# Antibody substitutions at the HmoB interface

The target was the ABM domain of the heme-degrading monooxygenase HmoB from *Bacillus subtilis*.

Target sequence: FAVLNNIAVTQEGRPLFENRFKNRAGKVENEPGFEAIRVLRPLDSDTYVILTLWETESAFQDWQQSGSYKEAHKKRDTSAGIDTTSIF

Starting antibody Fv, each chain numbered sequentially: VH: QVQLVQSGAEVKKPGASVKVSCKGSGYNFTDQSIHWVRQAPGQRLEWIGEILPSARVARYNQKFKGRVTLTVDISASTAYMELSSLRSEDTAVYYCARYAPGITALSIWGQGTLVTVSS VL: DVVMTQSPLSLPVTPGEPASISCRSSQSLVDQLGNTYLNWYLQKPGQSPQLLIYGVSDRASGVPDRFSGSGSGTDFTLKISRVEAEDVGVYYCMQDLYAPYTFGQGTKVEIK

All structures and binding outcomes here are predictions, with no experimental measurements behind them.

## Light CDR1 and the surrounding loops

The first design, with asparagine in place of light Gln32 and phenylalanine in place of light Tyr101, gave a slight predicted loss. Lacking the hydroxyl, light Phe101 gave up a hydrogen bond to target Arg20, a plausible cost. Both amides at light position 32 only grazed the target.

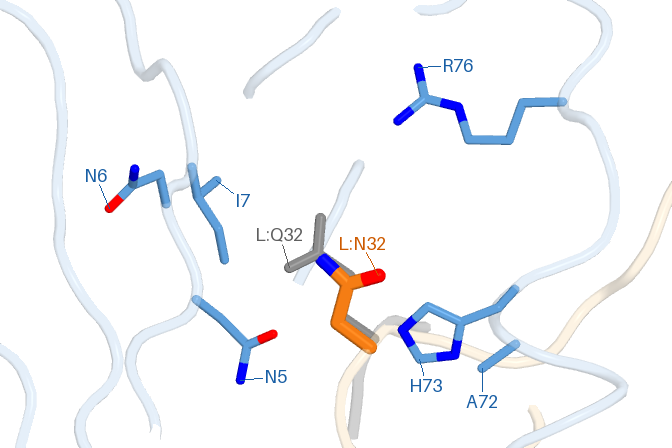
Asparagine (orange) in place of light Gln32 (gray), with target Asn5, Asn6, Ile7 and His73 (blue). These views use one predicted model apiece and draw its polar contacts as dashes; the discussion ignores those that don't recur across predictions.

Isoleucine in place of heavy Val57, with phenylalanine in place of light Gln27, was expected to help and became the current lead. Heavy position 57 kept its partners, target Pro15 and Leu16. Where the glutamine had made little contact, the ring settled against target Ala80, Ile82 and Thr84, making it the likelier contributor.

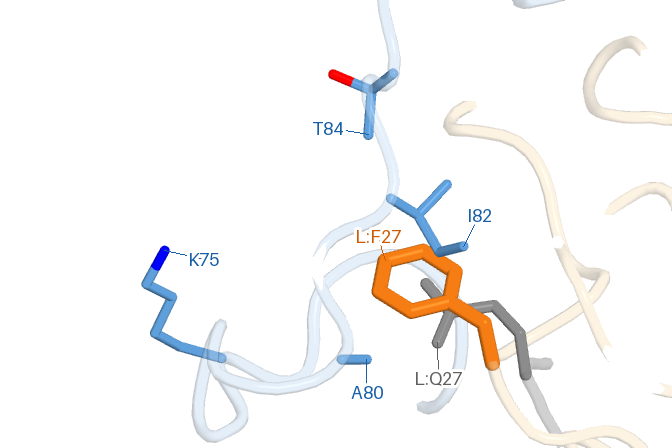
Phenylalanine in place of light Gln27, with target Lys75, Ala80, Ile82 and Thr84.

Leucine in place of heavy Ala55 and threonine in place of light Gln32 brought a predicted loss. Leucine found no partner beyond target Pro15. In the current lead, light Gln32 hydrogen-bonded to target His73 and the Asn6 backbone, and the shorter threonine kept neither bond.

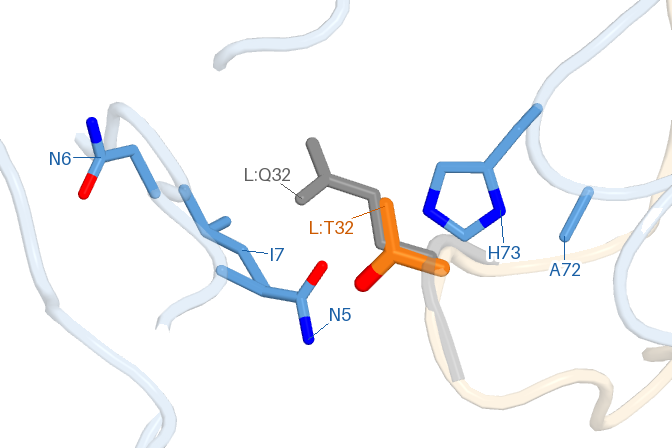
Threonine in place of light Gln32, with target Asn6, Ile7 and His73.

Phenylalanine in place of light Leu33 gave a slight predicted gain and was carried forward. Leucine had rested on target Phe21 and Ile50. Phenylalanine also reached target Asn5, Ile7, Val28, Ile37 and Thr52, and its backbone bonded to that of Val28. The larger side chain probably filled this mostly nonpolar pocket better.

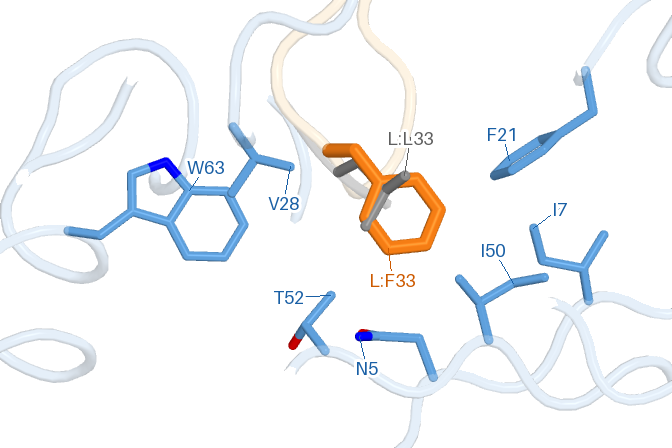
Phenylalanine in place of light Leu33, with target Ile7, Phe21, Val28 and Ile50.

Glycine in place of light Asp31, with asparagine in place of light Gln32, was expected to hurt greatly. The bond from light position 32 to the target Asn6 backbone disappeared. Light Asp31 had scarcely met the target, so any cost of glycine may have come from loosening the loop.

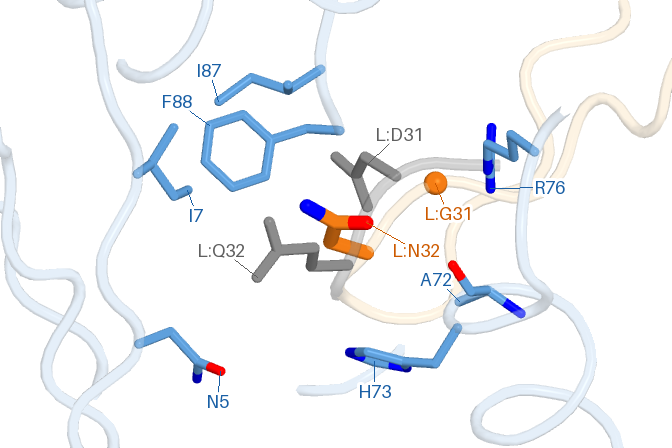
Glycine and asparagine in place of light Asp31 and Gln32, with target Ile7, Ala72, His73 and Phe88.

Glutamine in place of light Phe27 and aspartate in place of light Asn35 left predicted binding about unchanged, and neither was kept. Glutamine traded contact with target Thr84 for a hydrogen bond to target Arg76, while aspartate preserved the bonds to the target backbone at Gly26 and Lys27. The substitutions may have been neutral or offset each other.

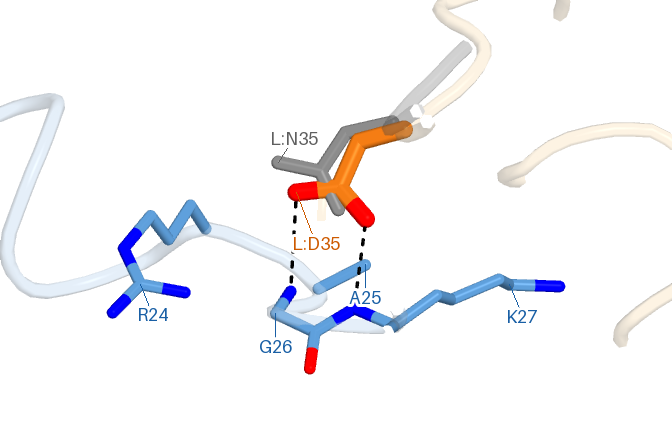
Aspartate in place of light Asn35, with target Ala25, Gly26 and Lys27.

## The target's Arg20 helix and adjoining loop

Asparagine in place of light Asp96 produced a predicted loss. Its backbone still bonded to target Arg20, but the salt bridge was gone, as were three bonds from the heavy CDR3 backbone to target Asn23. Because the two side chains are similar in shape, the negative charge was probably what mattered.

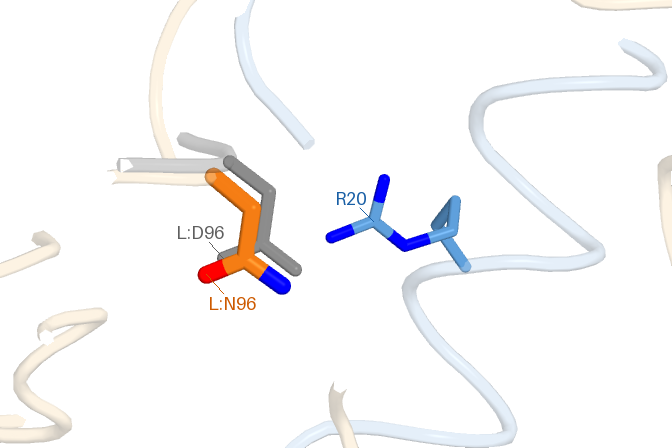
Asparagine in place of light Asp96, with target Arg20.

Glutamine in place of light Tyr101 was expected to hurt. Tyrosine had hydrogen-bonded to target Arg20 and lain against target Phe88, whereas glutamine hardly reached either. The heavy CDR3 bonds to target Asn23 also vanished. Polarity without the ring's length and bulk was apparently insufficient.

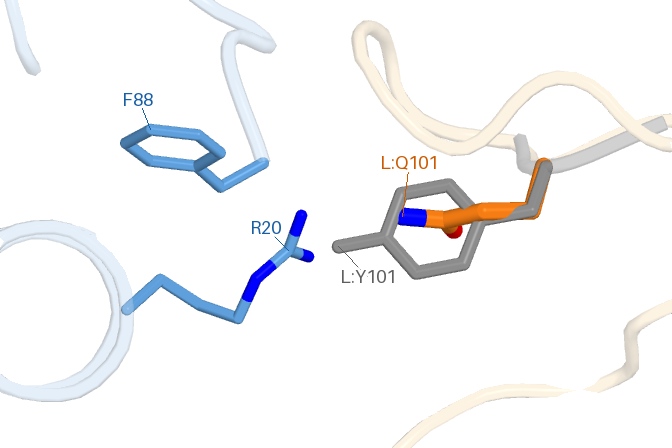
Glutamine in place of light Tyr101, with target Arg20 and Phe88.

Pairing glycine in place of light Asp31 with aspartate in place of light Asn35 led to a predicted loss. Aspartate kept both bonds to the target backbone, although packing against target Lys27 lapsed. Glycine had now appeared in two predicted losses, suggesting a structural role for light Asp31 that its sparse contacts did not reveal.

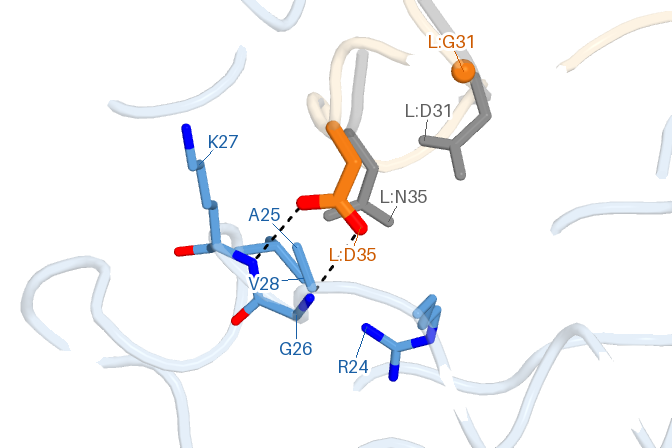
Glycine and aspartate in place of light Asp31 and Asn35, with target Ala25, Gly26 and Lys27.

Tyrosine in place of heavy Ile57 and threonine in place of heavy Pro101 were expected to make little difference, and the current lead stood. Tyrosine extended beyond target Pro15 to Leu16 and Glu12, bonding to the latter's backbone. Heavy Leu52 and Ala55 lost contact with target Pro15, perhaps cancelling any benefit. Threonine, like proline, only brushed target Asn23.

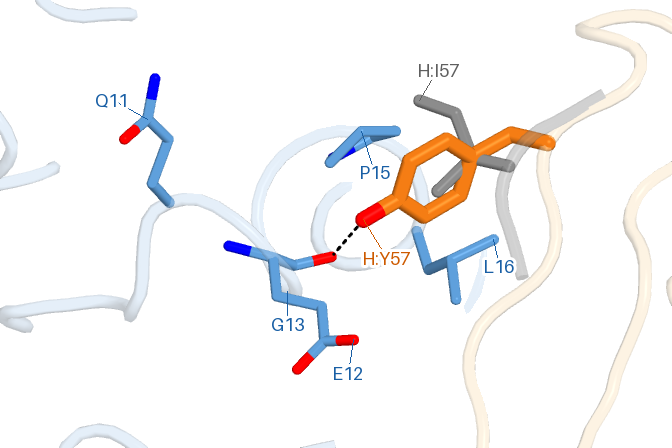
Tyrosine in place of heavy Ile57, with target Glu12, Pro15 and Leu16.

With leucine in place of heavy Thr104 and tryptophan in place of light Asp96, the design showed a large predicted loss. Tryptophan lay against target Arg20 but could not supply the salt bridge. Heavy position 104 shifted from target Arg24 and Ala25 to Asn23 and Arg24. The missing charge probably contributed, possibly compounded by bulk at either site.

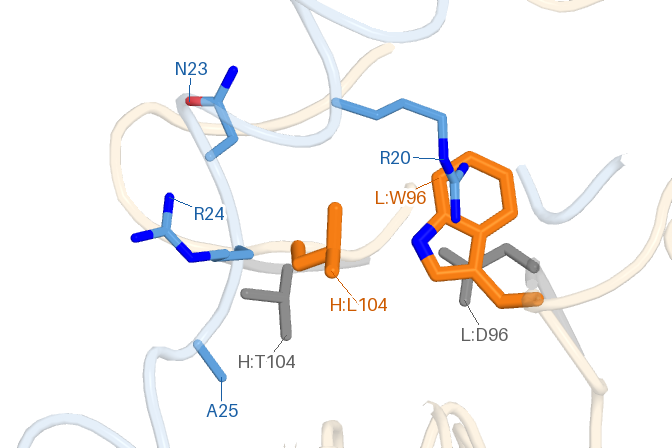
Leucine in place of heavy Thr104 and tryptophan in place of light Asp96, with target Arg20, Asn23, Arg24 and Ala25.

Serine in place of heavy Leu52 and tyrosine in place of heavy Arg59 were expected to hurt severely. Leucine had covered target Pro15, Leu16 and Asn19, while arginine had touched target Leu16 and bonded to the Phe88 backbone. The new complex could not be modelled reliably, so poorer coverage of the helix remained a conjecture.

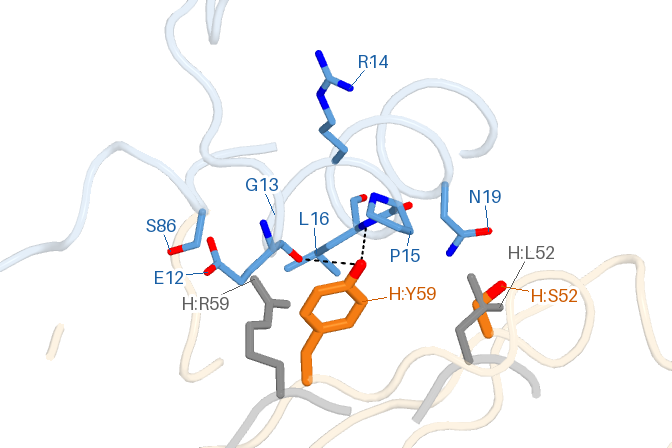
Serine and tyrosine in place of heavy Leu52 and Arg59, with target Pro15, Leu16 and Asn19.

## The target's C-terminal segment and Gly26 loop

Tyrosines in place of light Ser28 and light Ala99 gave a predicted loss. The first gained contact with target Lys74. The second kept the backbone bonds to target Ser86 and added packing and a hydrogen bond at target Phe88. These additions did not explain the outcome, though the loss of heavy CDR3 bonds to target Asn23 might.

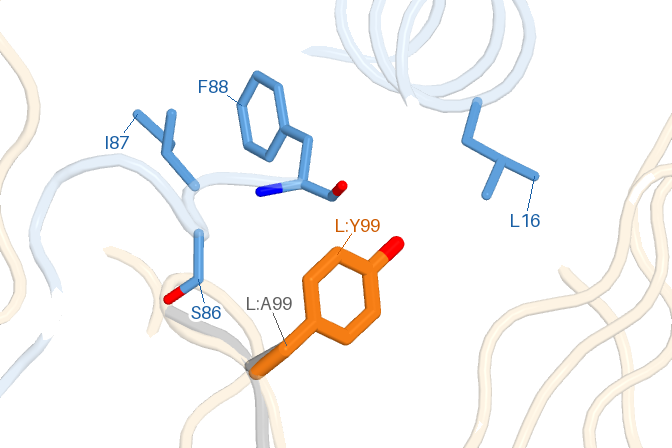
Tyrosine in place of light Ala99, with target Ser86, Ile87 and Phe88.

Valine in place of heavy Ile57 and aspartate in place of light Asn35 were expected to help, and this design became the current lead. Valine touched target Leu16 as well as Pro15. Aspartate retained the bonds to the target backbone at Gly26 and Lys27, and its charge may have suited nearby target Arg24 and Lys27. However, it had brought no predicted gain in two earlier pairings, so neither substitution could be credited alone.

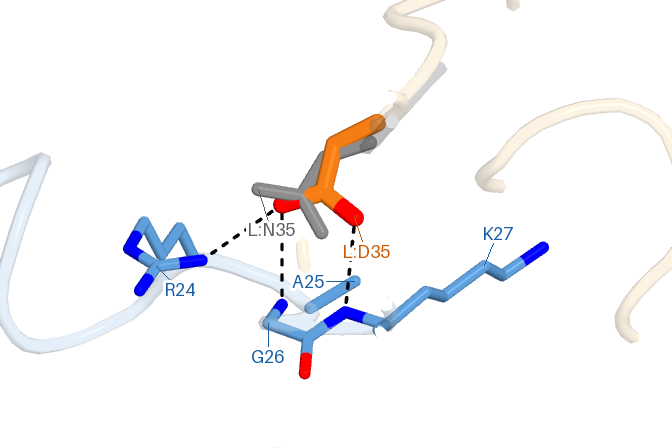
Aspartate in place of light Asn35, with target Arg24, Ala25, Gly26 and Lys27.

Methionine in place of light Asp35 and phenylalanine in place of light Tyr101 resulted in a predicted loss. Both made packing contacts, but the hydrogen bonds to target Gly26, Lys27 and Arg20 were gone. Nonpolar contact seemed a poor exchange for them.

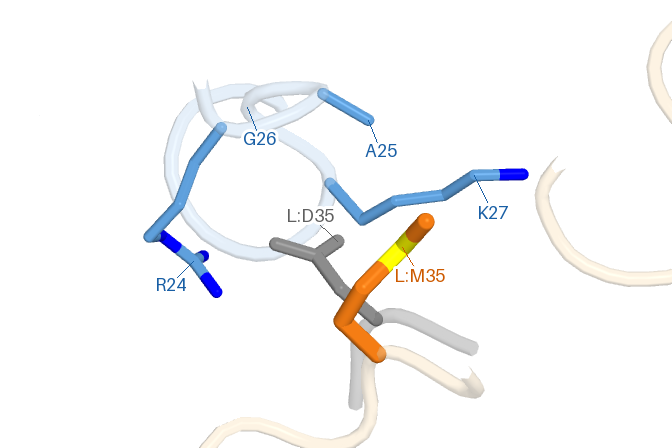
Methionine in place of light Asp35, with target Ala25, Gly26 and Lys27.

Glutamine in place of light Phe27, with isoleucine in place of light Gln32, was expected to hurt. The ring's packing against target Arg76, Ile82 and Thr84 gave way to a bond to the Asp77 backbone. Isoleucine lost the bond to target Asn6 and met target Asn5, Ile7 and Thr84 through Ser86. Light Phe33 lost contact with target Asn5 and Ile7, suggesting that the neighbors competed for that surface.

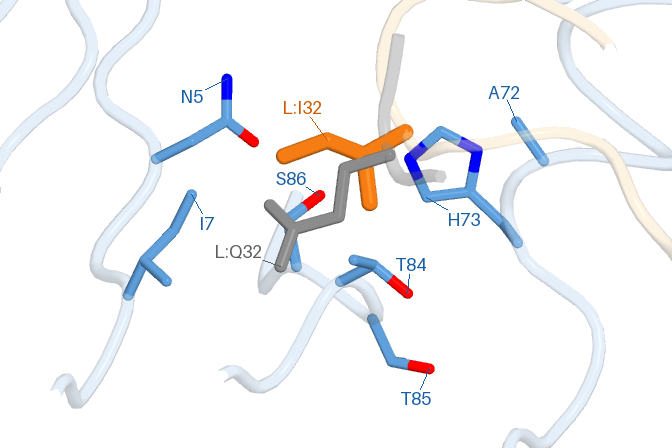
Isoleucine in place of light Gln32, with target Asn5, Ile7, Thr84 and Ser86.

Aspartate in place of light Gly55 and histidine in place of light Ala99 were predicted to be roughly neutral and were not retained. Light position 55 stayed at the fringe of the interface. Histidine added hydrogen bonds to target Ser86, perhaps offset by packing lost elsewhere at target Ile7, Pro15 and Ala25.

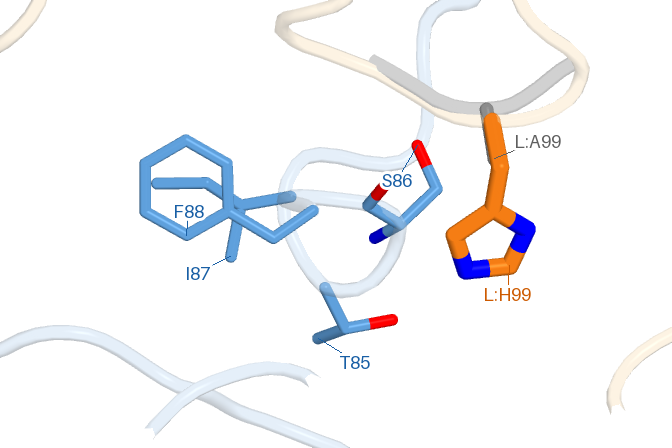
Histidine in place of light Ala99, with target Thr85, Ser86 and Phe88.

## The interface as a whole

The best design carried light Phe27, Phe33 and Asp35, with heavy position 57 restored to valine. It showed a large predicted gain over the start, and its interface was modelled with moderate confidence.

Its sequence was: VH: QVQLVQSGAEVKKPGASVKVSCKGSGYNFTDQSIHWVRQAPGQRLEWIGEILPSARVARYNQKFKGRVTLTVDISASTAYMELSSLRSEDTAVYYCARYAPGITALSIWGQGTLVTVSS VL: DVVMTQSPLSLPVTPGEPASISCRSSFSLVDQFGDTYLNWYLQKPGQSPQLLIYGVSDRASGVPDRFSGSGSGTDFTLKISRVEAEDVGVYYCMQDLYAPYTFGQGTKVEIK

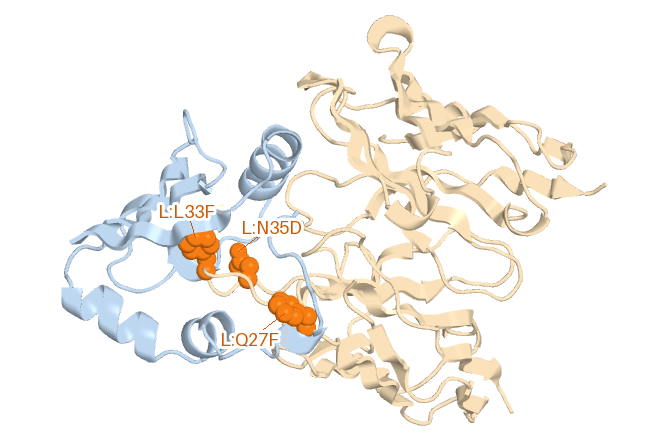
The final complex, with the target pale blue, the binder pale orange and side chains that differ from the start as orange spheres.

Judged by single substitutions, the predictions favored a negative charge at light position 96 and tyrosine at light 101, both engaging target Arg20. They also slightly favored an aromatic ring at light 33, in the pocket around target Phe21 and Ile50.

Paired substitutions gave less certain support to glutamine at light 32 and a short hydrogen-bond acceptor at light 35, each bonding to the target backbone, and to phenylalanine at light 27 against target Ile82 and Thr84. The predictions also favored keeping heavy Leu52 and Arg59 over target Leu16, while heavy position 57 tolerated several side chains.

They disfavored removing the partners of target Arg20 and, more tentatively, placing glycine at light 31 or shorter or nonpolar residues at light 32. Added bulk was not reliably expected to help, particularly when existing contacts, such as the heavy CDR3 backbone bonds to target Asn23, were lost in exchange.